The target was a transglutaminase-like domain-containing protein from the Patescibacteria group, possibly a single domain of it: MLTIPIWARDFNNEIIKLRKRAKKYDIYEGEQPYLIKLRKSGQGNCVAVSKLFRKILRKYKISYQHIIIGEYDKTKERHQITIVRSNERSIWLQSNTLLMEFQSFSKLIAYAEEEMGWKDKGMAIEQMKWVKF

We started from this 67-residue minibinder: MKIEFKIKEKTKDNSKLYLYFDEEKGPYSIEVEEIGNKKTIYYKPLSKDEKYRELALEILEKLQKLN

At the site, the binder's fourth strand paired with a target strand running from M123 to Q127. The binder's helix lay against the target's helix, F105 to E114, near a charged target loop carrying K119 and D120. All the structures and binding changes here were predicted by computer, with nothing measured at the bench. Substitutions always refer to the binder.

## Design 1

We began with I41M/Y43R/E50Q/Q64E. I41 and Y43 paired with the target's backbone, E50 formed a salt bridge with its K119, and Q64 touched its Q65, F105 and Q127. Computed binding went down sharply. No reliable complex emerged, so the cause stayed unclear, and the start remained the running best.

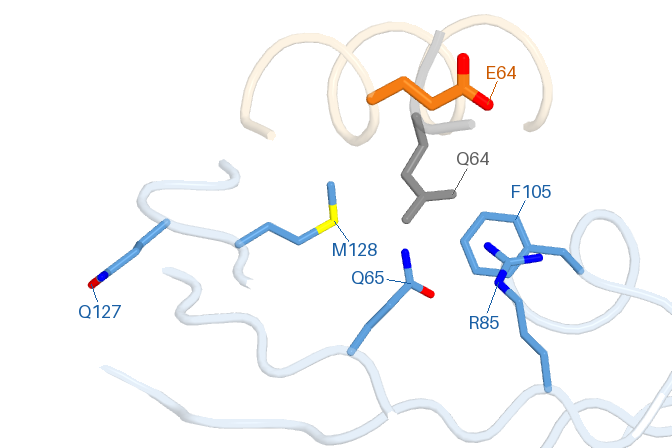
Q64E near target Q65, F105 and Q127, with the old side chain gray, the new one orange and target residues blue. These views use one predicted model apiece and draw its polar contacts as dashes; the description keeps to bonds found in a majority of the models.

## Design 2

Next came K38Q/L57W/E61K/K65R. K38 paired with target E126, L57 rested on target A110, E61 hydrogen-bonded to target F105 and S106, and K65 grazed target R85. The set was expected to reduce affinity greatly. The binder could not be placed with confidence; bulk at 57 and reversed charge at 61 were both plausible causes.

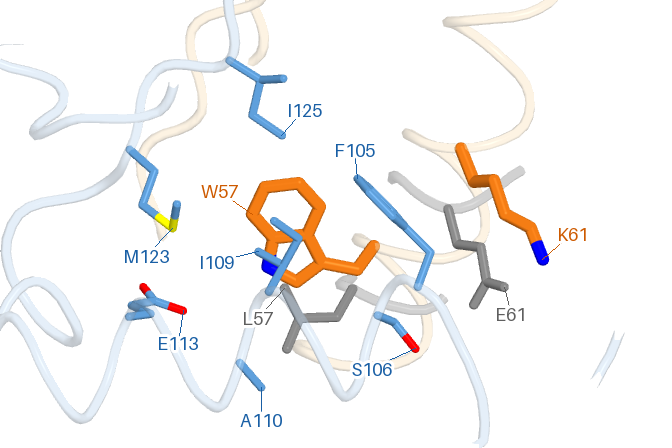
L57W/E61K beside target F105, S106, I109 and A110.

## Design 3

K39Q/K44Y/R53N/Q64S changed residues whose target partners were, respectively, the Q127 backbone, Y72, E113 and K119, and the patch around Q65. Computed binding fell steeply. The pose was uncertain, although losing R53's salt bridge to target E113 may have contributed.

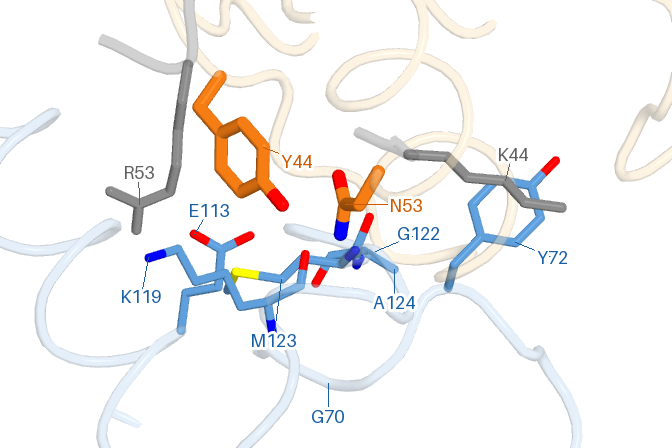
R53N/K44Y laid onto the earlier pose, with target Y72, E113 and K119.

## Design 4

In Y43V/P45A/E61K/Q64V, the first two positions had touched target M123 and D120, and the other two shared target F105. A large drop in computed binding followed. With no trustworthy pose, the four effects could not be separated.

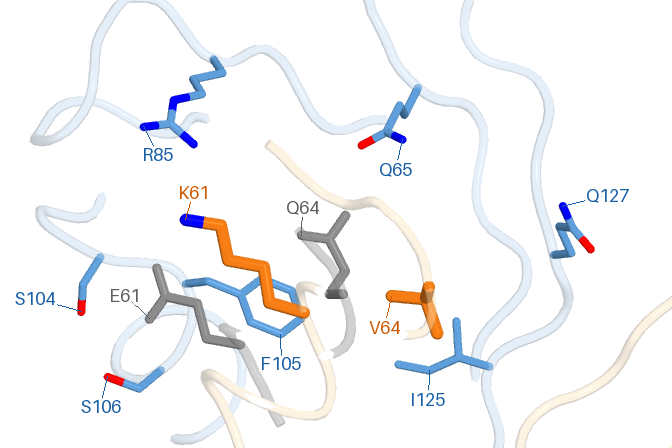
Q64V/E61K around target Q65, F105, S106 and Q127.

## Design 5

Y43F/K44E/E50R/E61D altered contacts with target M123, Y72, K119 and S106, in that order. Together they were expected to reduce affinity substantially. The new contacts were unresolved, but arginine at 50 could have turned attraction to target K119 into repulsion.

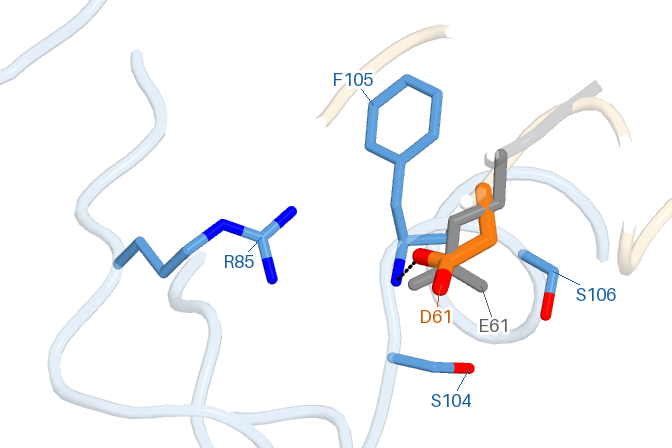
E61D near target R85, F105 and S106.

## Design 6

L17Y took us to the binder's second strand, where the leucine had no lasting target contact. Computed binding was essentially unchanged. The tyrosine found no partner either, which probably explained the result, and it was not kept.

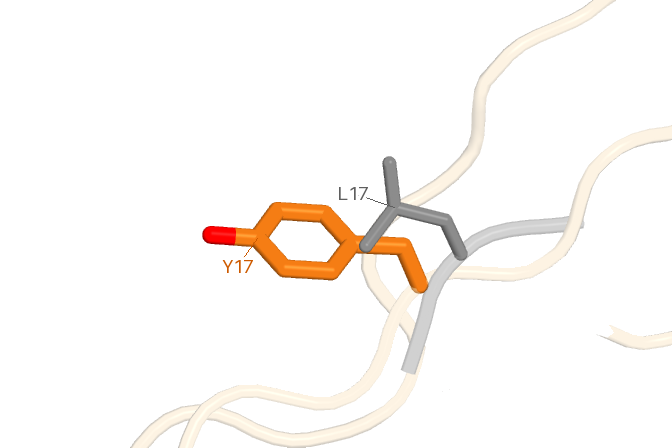
L17Y, with no target residue close enough to draw.

## Design 7

Before Y42D/E50W, Y42 lay against target Y72, K74 and A124, and E50 paired with target K119. Computed binding went far down. No dependable arrangement was found; removing an aromatic surface and a salt bridge together may have been too costly.

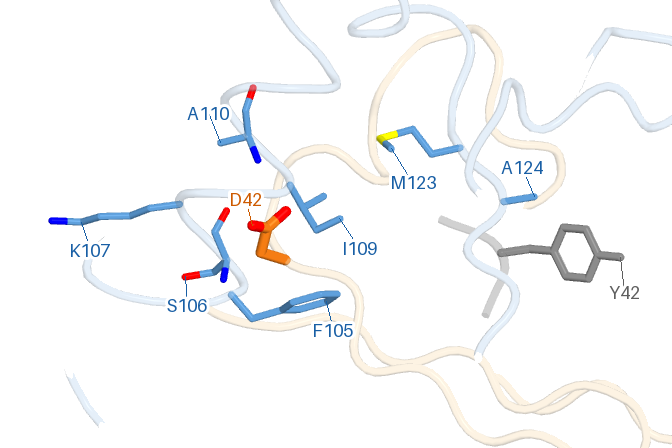
Y42D laid onto the earlier pose, with target residues including F105, I109, M123 and A124.

## Design 8

K16E/R53K/E61D/Q64H combined one position away from the interface with three helix residues that contacted target E113, S106 and Q65, respectively. The combination was expected to reduce affinity severely. The pose was again unreliable. Perhaps the helix contacts depended on side-chain shape as well as charge.

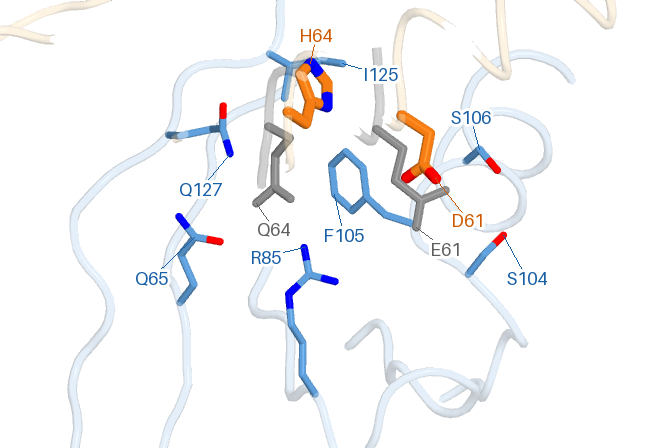
Q64H/E61D laid onto the earlier pose, near target Q65, F105 and S106.

## Design 9

P45Y alone replaced a proline in the fourth strand that nestled against target D120. Down went computed binding, by a wide margin, and no convincing complex remained. Proline restricts the backbone, so its rigidity may have mattered, or tyrosine may have been too large beside the target's loop.

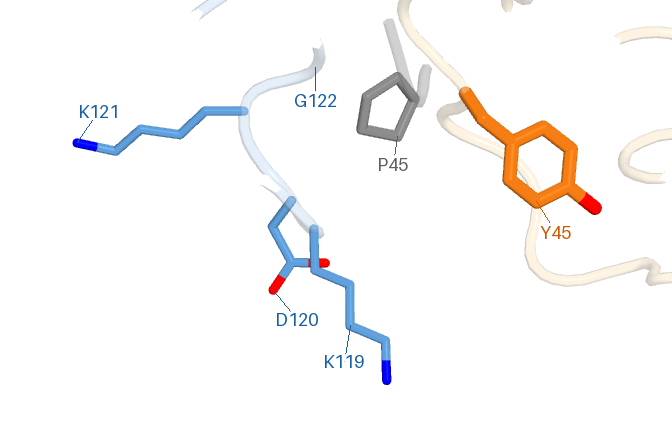
P45Y beside target K119, D120, K121 and G122.

## Design 10

N37D put a negative charge on a loop residue with no steady partner. Predicted affinity stayed about level. D37 did form a salt bridge with target K129, but such pairs often gain little when water competes for them. The substitution was set aside.

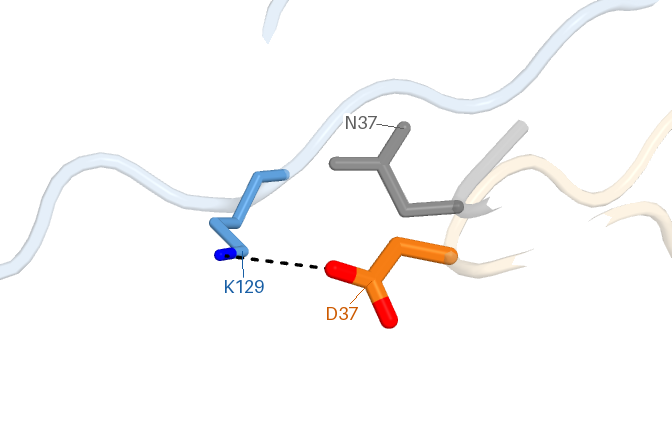
N37D with target K129.

## Design 11

Still working from the start, we came to E61R. The glutamate hydrogen-bonded to the backbone of target F105 and S106, and to the S106 side chain. Computed binding went down. R61 still touched target F105, but lost those bonds and sat near the positive target R85. Binder E58 picked up a bond to target S106, apparently too little compensation.

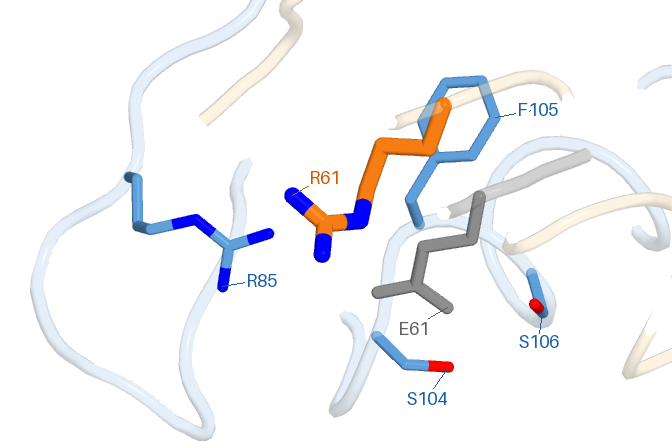
E61R among target R85, S104, F105 and S106.

## Design 12

In S15V/N37D/K39T/Q64Y, the first two positions lacked steady contacts, and K39 paired with the target's Q127 backbone. Q64 hydrogen-bonded to target Q65 and leaned on target F105 and Q127. This set was expected to enhance affinity, and it became the running best.

Y64 kept the glutamine's contacts and added a backbone hydrogen bond with target Q127. T39 preserved the strand pairing, D37 only brushed target K129, and V15 stayed clear, while binder L60 lost touch with target F105. The aromatic ring plausibly filled its patch better, though no design isolated it.

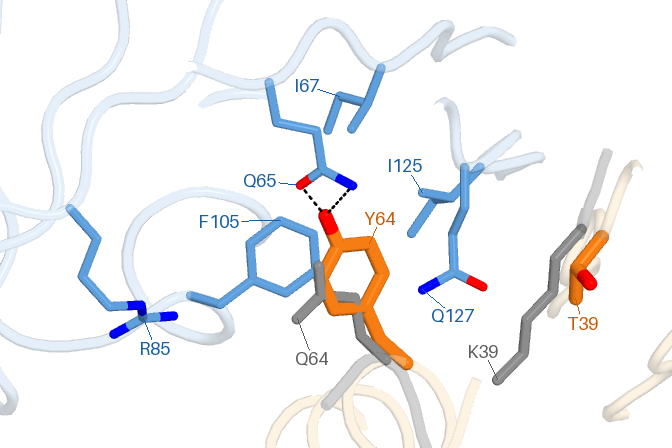
Q64Y/K39T with target Q65, I67, F105, I125 and Q127.

## Design 13

On that background, R53K exchanged one positive residue for another. The arginine formed a salt bridge with target E113 and lay against target K119. The exchange was expected to reduce affinity. Lysine kept the bridge but lost the K119 contact. Binder E61 gained a bridge to target R85 while loosening from target S106, and binder P45 left target D120. Charge alone seemed insufficient; arginine's reach and broad tip probably mattered.

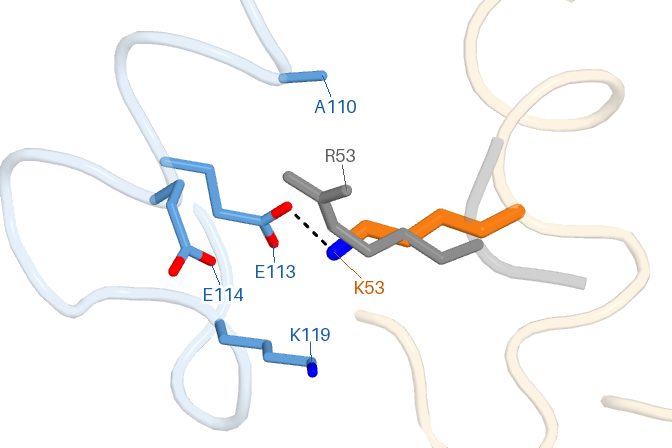
R53K near target A110, E113, E114 and K119.

## Design 14

E58K/K62I changed two helix residues: E58 skimmed target S106, and K62 had no persistent contact. Computed binding went up, and both were carried forward. K58 still only skimmed that serine and I62 found no partner, so the contacts did not explain the gain.

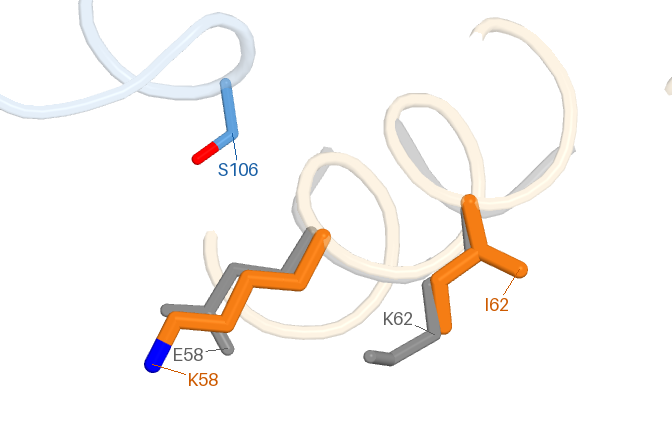
E58K/K62I with target S106.

## Design 15

L60I moved a branch in a helix side chain that rested on target I125. It was expected to enhance affinity and joined the running best. I60 now met target I109, while binder Y43 settled against target M123 and E113, hydrogen-bonding to the latter. The new shape probably let the helix and strand seat more snugly.

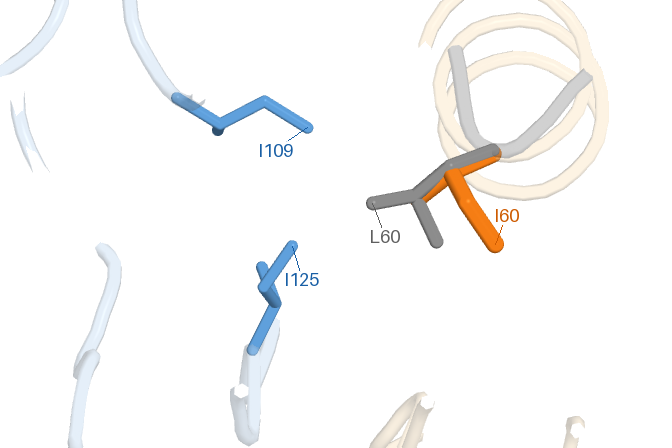
L60I with target I109 and I125.

## Design 16

Y43R/L57D replaced that tyrosine, along with a leucine now lying against target I109, A110 and E113. Computed binding dropped heavily. R43 kept the backbone pairing and bridged to target E113, but D57 scarcely reached target S106, and binder R53 lost its bonds to target A110 and E114. Two charges were probably poor replacements for nonpolar packing.

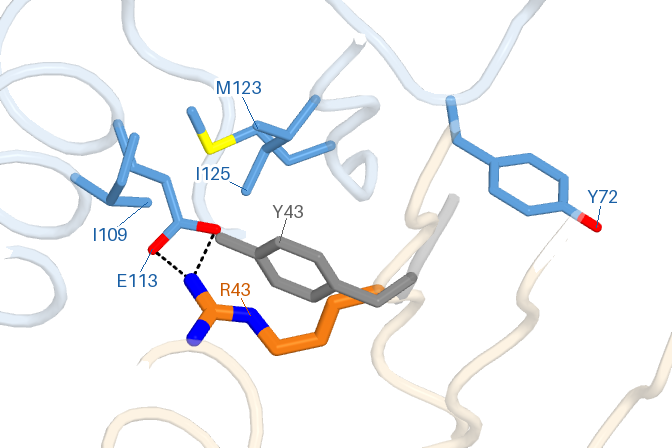
Y43R among target I109, E113, M123 and I125.

## Design 17

E31W/E61L replaced two glutamates, one paired with target K74 and the other hydrogen-bonded to target S106. The pair was expected to reduce affinity markedly. W31 merely grazed target Y72, while L61 touched target F105 and S106 without hydrogen bonds. Either lost polar interaction could have mattered, and a new bridge from binder E54 to target K107 did not make up the difference.

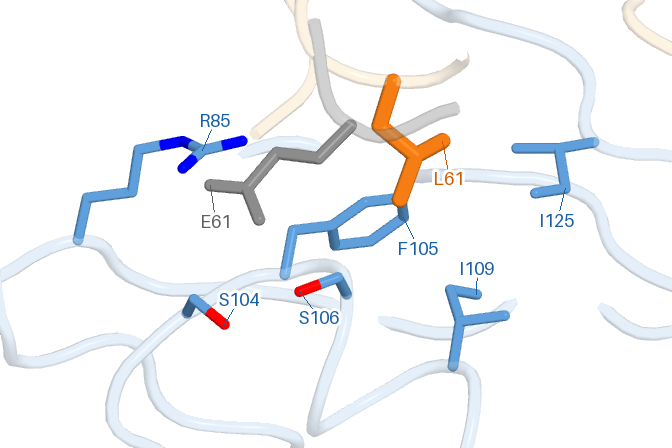
E61L near target F105, S106 and I109.

## Design 18

With E33Q/Y43F/E50K/E61K, the old residues had grazed target K74, hydrogen-bonded to target E113, bridged to target K119 and bonded to target S106, respectively. Computed binding went down a long way. F43 lay against target M123 and I125 but lacked the hydroxyl for target E113. K50 lost steady contact, and K61 retained only target F105. Several polar losses probably added up.

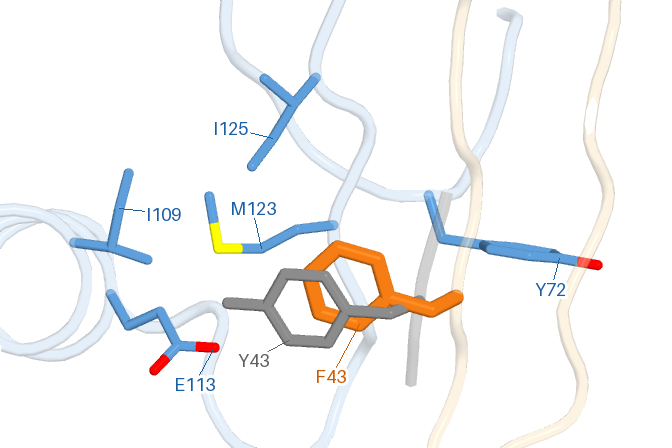
Y43F with target E113, M123 and I125.

## The overall best

Design 15 finished best, carrying S15V/N37D/K39T/E58K/L60I/K62I/Q64Y. Its interface was confidently predicted, and its computed binding was far above that of the start.

Its sequence was: MKIEFKIKEKTKDNVKLYLYFDEEKGPYSIEVEEIGDKTTIYYKPLSKDEKYRELALKIIEILYKLN

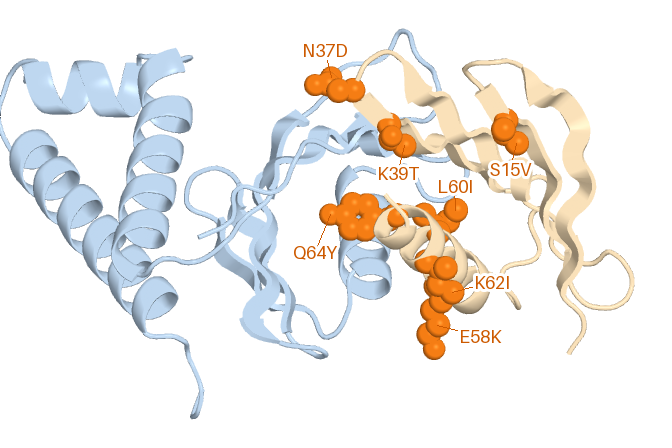
The final complex, with the target pale blue, the binder pale orange and side chains that differ from the start as orange spheres.

So what did this target want? The predictions favored a binder strand paired through the backbones of 39, 41 and 43 with target Q127, I125 and M123. Along it, they favored an aromatic at 42 against target Y72, tyrosine at 43 reaching target E113, and proline at 45. Around it, binder E31, K38 and E50 complemented target K74, E126 and K119, although these were only changed in combinations.

On the binder's helix, the predictions favored arginine at 53 for target E113 and E114, leucine at 57 and isoleucine at 60 against target I109, and glutamate at 61 for hydrogen bonds to target S106. Tyrosine at 64 probably suited the patch formed by target I67, F105 and I125. Single substitutions argued against tyrosine at 45, lysine at 53 and arginine at 61. Less directly, the combinations argued against putting charge into the packing at 42, 43 and 57, or giving up the glutamates at 50 and 61.